The target was a VOC domain-containing protein from Bacillales.

Target sequence: MNEQTAEANPMRSESARRKEGFGLTFQVRLVSDLAKSQEYYRDILGCKVDEWGHAERGGMIVILQQAASPEDVRPNAPSQKRPDYPTEWEGPDYGWDTFIHVNWNELELLVEEVRLNGGNIAIEPFLGTHGNWEFKNAYIKDPDGYTLVLGAMRESLR

Starting binder sequence: MSFDEEVSKRLKKTLKVRRNVNVLKLYDILYDEFKKKFPDMSDDEVYERILKQFEKLGKEVKK

All structures and binding effects described here came from computation, not from experiment.

The first variant combined Y27D and L51F. Binder Tyr27, in helix 2, had packed against target Leu109, and Leu51, in helix 3, against target Glu108 and Leu109. Predicted affinity decreased sharply. Both new residues kept those partners, and Phe51 also reached target Glu112, but binder Tyr47 lost its hydrogen bond to the backbone of target Asn105. A carboxylate was probably a poor cover for leucine, although the two replacements were not separated.

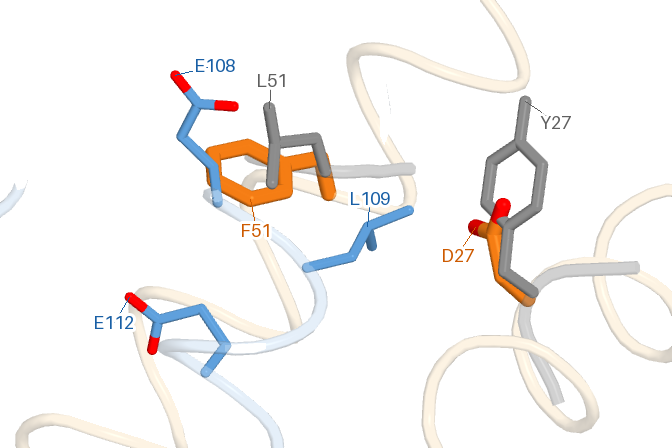
L51F and Y27D near target Glu108, Leu109 and Glu112, with old side chains gray, new ones orange and target residues blue. Throughout, dashed lines are the polar contacts of just the one model drawn; the discussion ignores those that don't recur across predictions.

N20K, V21F and L57F came next. In the binder's loop, Asn20 had rested on target Asn117, while Val21 made a backbone hydrogen bond to that residue and, like Leu57 in helix 3, touched target Leu116. The variant ranked far lower. Lys20 shifted to target Asp43 and the backbone of Arg42. Both phenylalanines still met Leu116, where two rings may have been too bulky.

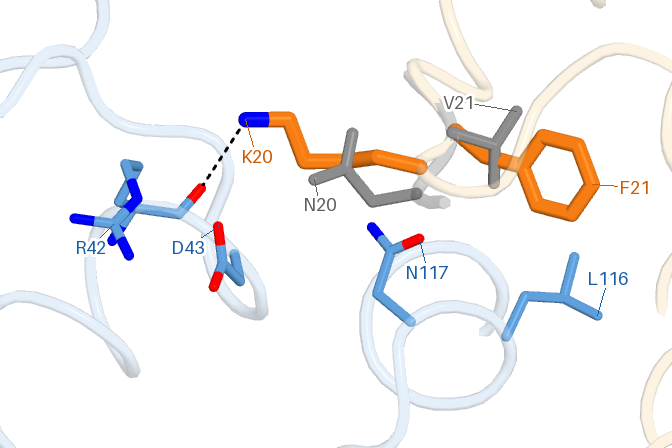
V21F and N20K with target Arg42, Asp43, Leu116 and Asn117.

Another variant joined N20Y with L15Q and R19Q. Binder Leu15, in helix 1, had grazed target Leu116, and loop residue Arg19 had formed a salt bridge with target Asp43. The predicted effect was strongly negative. Tyr20 spread across the target and hydrogen-bonded to its Arg57 and Glu113, but the salt bridge disappeared and both glutamines made only marginal contact. The added bonds did not ensure a better design.

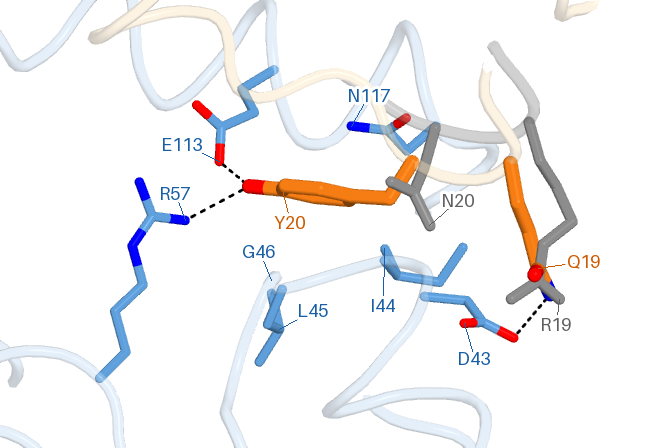
N20Y and R19Q with target Asp43, Arg57, Glu113 and Asn117.

N20E and L57Q changed the binder residues lying on target Asn117 and Leu116, respectively. This pair underperformed in silico. Glu20 sat beside the like-charged target Asp43, and Gln57 scarcely reached Leu116, so repulsion and weaker nonpolar packing were both plausible causes.

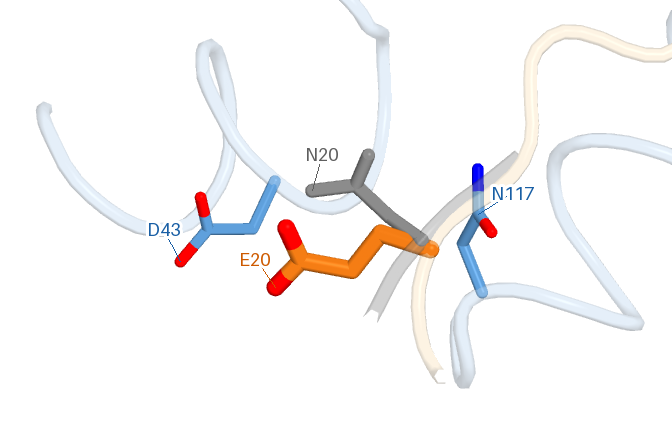
N20E with target Asp43 and Asn117.

Y47H, L57M and K62V all fell in helix 3, where Tyr47 had bonded to the backbone of target Asn105, Leu57 had touched target Leu116, and Lys62 had brushed target Arg115. Predicted affinity decreased. Met57 and Val62 packed on those same partners, while His47 stayed against Asn105 without the hydrogen bond, a loss that may have contributed.

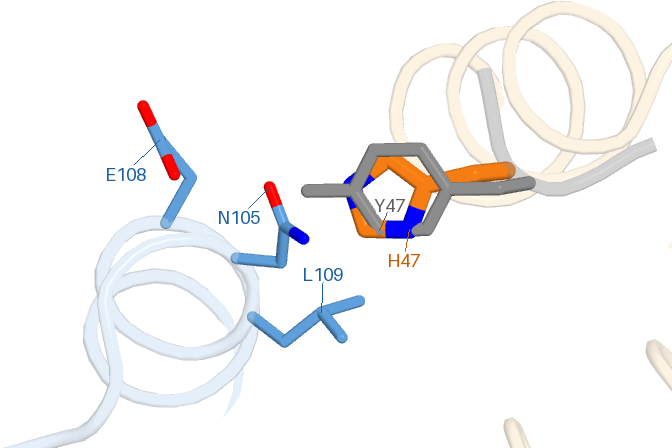
Y47H with target Asn105, Glu108 and Leu109.

R19G and L57V replaced the arginine paired with target Asp43, which also lay near target Arg42, and the leucine on target Leu116. The variant ranked higher and became the incumbent, the design on which further replacements were made. Gly19 had no stable contact, but binder Asn20 now bonded to the backbone of Asp43. Val57 kept Leu116, binder Leu11 joined it there, and Tyr47 gained target Leu109. Smaller side chains and relief from Arg42 repulsion may have let the binder settle more closely.

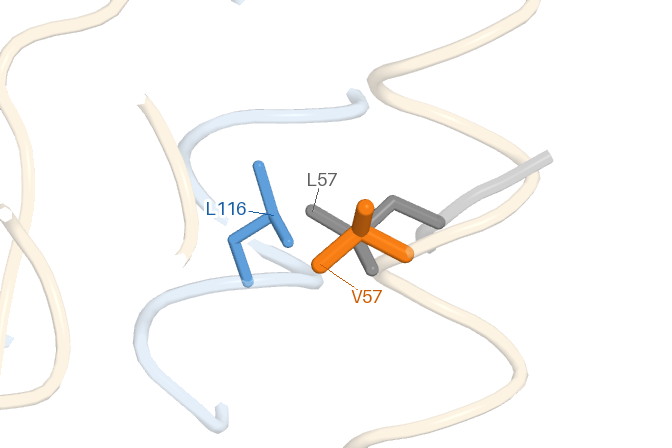
L57V beside target Leu116.

L15H was paired with F34M. Binder Leu15 had lightly touched target Leu116 and Asn117, whereas Phe34, in helix 2, had no lasting target contact. A large decrease in predicted affinity followed. His15 packed on Leu116 and bonded to its backbone, but binder Val57 lost that residue. Histidine may have disturbed the nonpolar cluster, or Met34, still outside the interface, may have affected the fold.

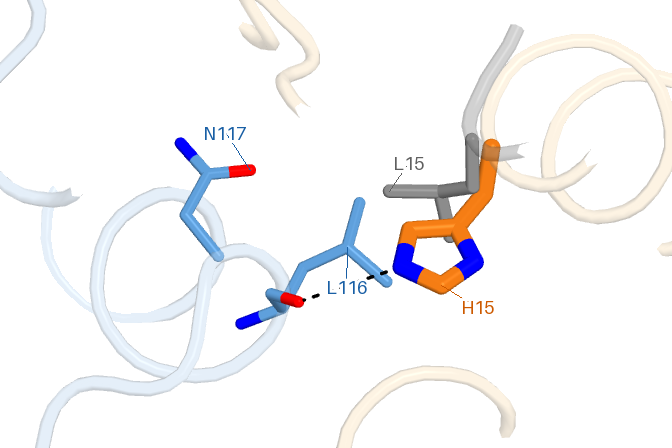
L15H with target Leu116 and Asn117.

L15H was then combined with V57F, changing two binder neighbors of target Leu116. The result ranked far below the incumbent. His15 again bonded to the Leu116 backbone and Phe57 packed on the residue, but binder Val21 lost it, and Asn20 lost its bond to target Asp43. Crowding was a possible explanation.

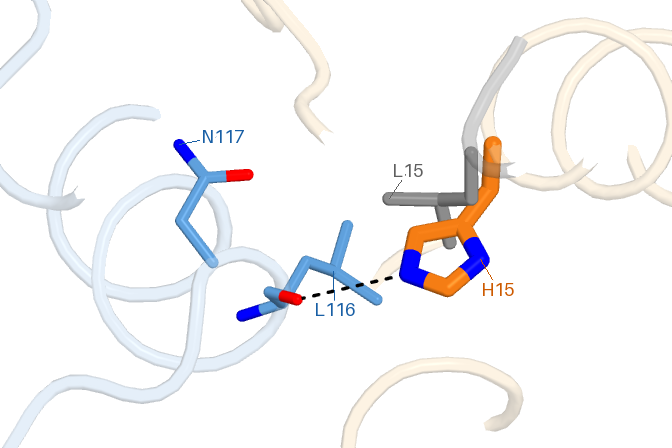
L15H beside target Leu116 and Asn117.

The next variant carried N20Y, V21I and E55D. Binder Asn20 had contacted target Asp43 and Asn117, Val21 had met Leu116 and Asn117, and Glu55, in helix 3, had lain against target Glu112. The predicted effect was negative. Tyr20 again made broad contact, and Asp55 remained near a like charge. However, Ile21 and binder Val57 no longer packed on Leu116, and binder Val23 lost target Leu109, suggesting that the loop's gains came at the expense of nonpolar packing.

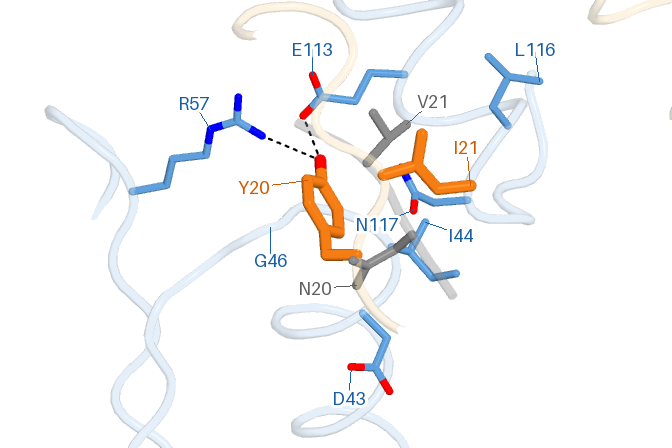
N20Y and V21I with target Asp43, Arg57, Glu113, Leu116 and Asn117.

V23F, Y27K and F54Y altered three binder residues surrounding target Leu109. Val23, in helix 2, had also made a backbone hydrogen bond to target Glu113, and Phe54, in helix 3, had touched target Glu112. The variant underperformed badly in silico. No reliable binding pose emerged, perhaps because this patch could not accept the added bulk, charge and polarity together.

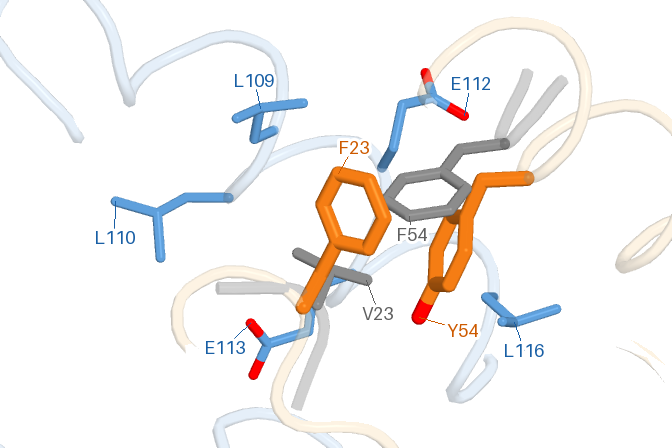
V23F and F54Y with target Leu109, Glu112 and Glu113.

L15Y and V21I revisited two binder positions beside target Leu116 and Asn117, accompanied by K56I at a helix 3 site with no steady contact. Predicted affinity fell steeply. Tyr15 bonded to the Leu116 backbone and Ile21 kept valine's contacts, while Ile56 made none. Binder Val57 lost Leu116 and Asn20 lost its bond to target Asp43, again consistent with crowding.

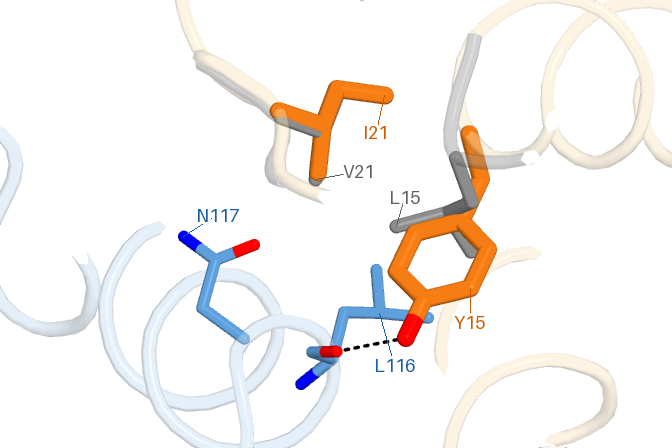
V21I and L15Y with target Leu116 and Asn117.

N20T, N22R and K62Q followed. Binder Asn20 had bridged target Asp43 and Asn117, loop residue Asn22 had skimmed target Arg57 and Glu113, and Lys62 had no stable partner in the incumbent. The combination outperformed that design in silico and replaced it. Thr20 packed on Asp43 and Asn117, and Arg22 bonded to the backbone of target Gly46 despite the nearby positive Arg57. Gln62 lay on target Arg115 and bonded to the backbone of Gly119. These bonds at the rim probably helped, though no single replacement could be credited.

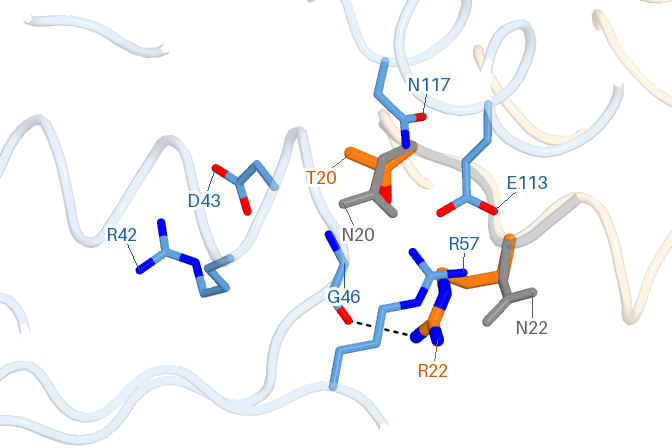
N20T and N22R with target Asp43, Gly46, Arg57 and Asn117.

In the new incumbent, binder Leu15 packed on target Leu116 and Tyr27 on target Leu109. With L15H and Y27F, the design ranked much lower. Both contacts persisted and His15 added its backbone bond, but binder Val21 lost Leu116 and Tyr47 lost a hydrogen bond to target Glu108. Histidine may again have disrupted its neighbors, although the missing tyrosine hydroxyl could also have mattered.

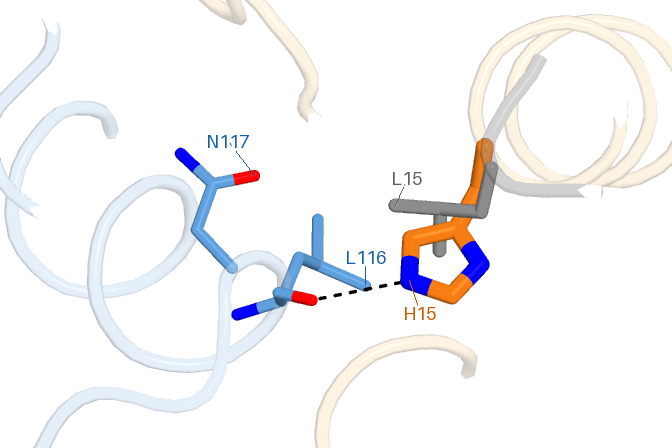
L15H shown with target Leu116 and Asn117.

The same two replacements were tried with K59R, at a helix 3 lysine that had only grazed target Arg115. The predicted effect was strongly negative. Arg59 formed a salt bridge with target Glu124 but lay near the like-charged Arg115, and binder Val57 lost Leu116. The new ion pair did not rescue L15H and Y27F.

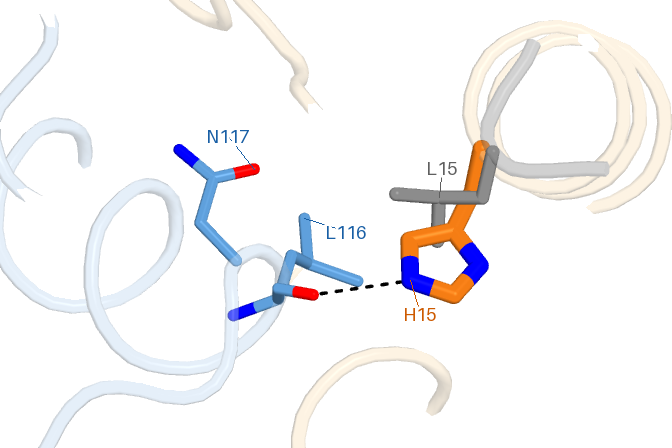
L15H next to target Leu116 and Asn117.

Y27R, F54D and E55P replaced the binder's two aromatic residues on target Leu109 and its glutamate beside target Glu112. Predicted affinity decreased greatly. The complex could not be modelled with confidence. Charges probably suited the leucine patch poorly, and proline may have distorted helix 3.

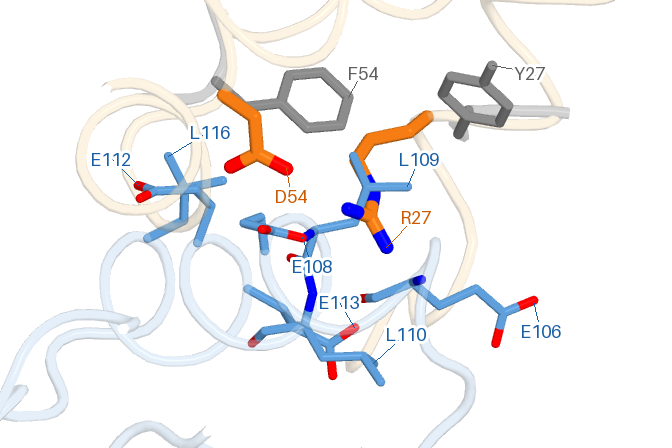
F54D and Y27R laid onto the incumbent's pose, with target Glu108, Leu109, Glu112 and Glu113.

L15F, T20K and R22N changed the binder residues touching, in turn, target Leu116, Asp43 with Asn117, and Gly46. This variant ranked far lower. Phe15 kept Leu116 and Lys20 formed a salt bridge with Asp43, but Lys20 did not pack on Asn117, and Asn22 lacked the Gly46 bond. The salt bridge apparently could not offset those losses or the larger ring.

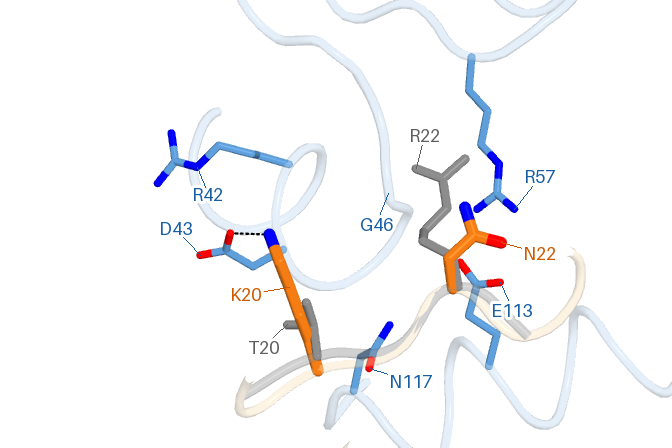
T20K and R22N with target Asp43, Gly46, Arg57 and Asn117.

L11R and F54N replaced the binder's helix 1 leucine on target Leu116 and its phenylalanine on target Leu109 and Glu112. The predicted effect was large and negative. No dependable pose was found, plausibly because both target leucines lost a nonpolar partner at once.

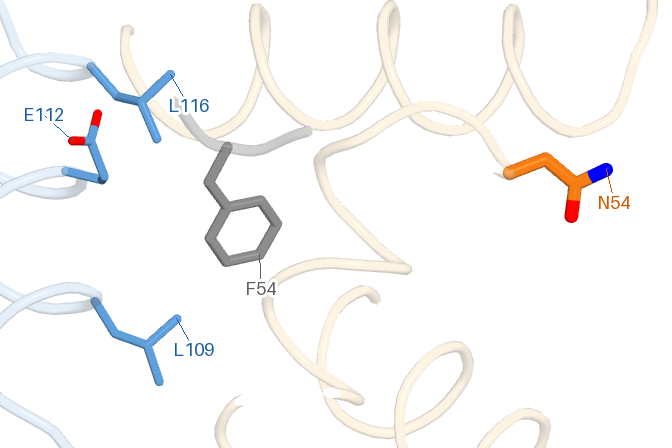
F54N laid onto the incumbent's pose, with target Leu109, Glu112 and Leu116.

The best design overall carried R19G, N20T, N22R, L57V and K62Q. It ranked higher than the starting binder, and its interface was predicted with confidence.

Final binder sequence: MSFDEEVSKRLKKTLKVRGTVRVLKLYDILYDEFKKKFPDMSDDEVYERILKQFEKVGKEVQK

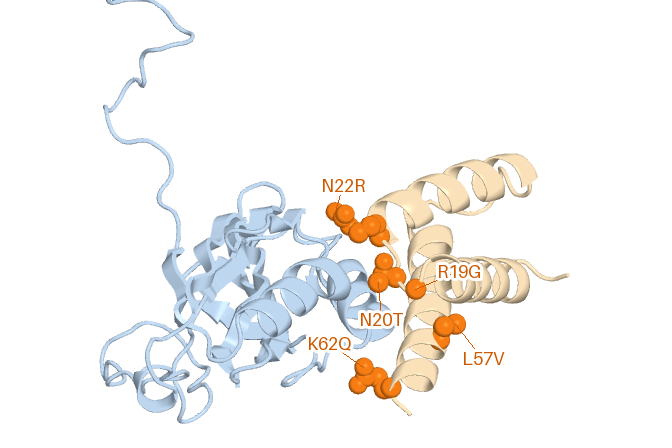
The whole final complex, with the target pale blue, the binder pale orange and side chains that differ from the start as orange spheres.

The predictions favored a binder that covered two leucines on a target helix. Target Leu109 was enclosed by binder Val23, Leu24, Tyr27, Tyr47, Leu51 and Phe54, a mixture of aliphatic and aromatic side chains. Target Leu116 suited modest aliphatic partners: binder Leu11, Leu15, Val21 and Val57. Backbone hydrogen bonds from binder Val21 and Val23 to target Asn117 and Glu113 anchored this core. At the rim, the favored combination was glycine at binder position 19, a small polar residue at 20, and long hydrogen-bonding side chains at 22 and 62 that reached the target backbone.

Although replacements were always tested in groups, the predictions argued against rings at binder positions 15, 21 and 57, charge at 27, added polarity at 54, and charged or bulky residues at 20. Extra hydrogen bonds and salt bridges were not worth a loss of packing around the two target leucines.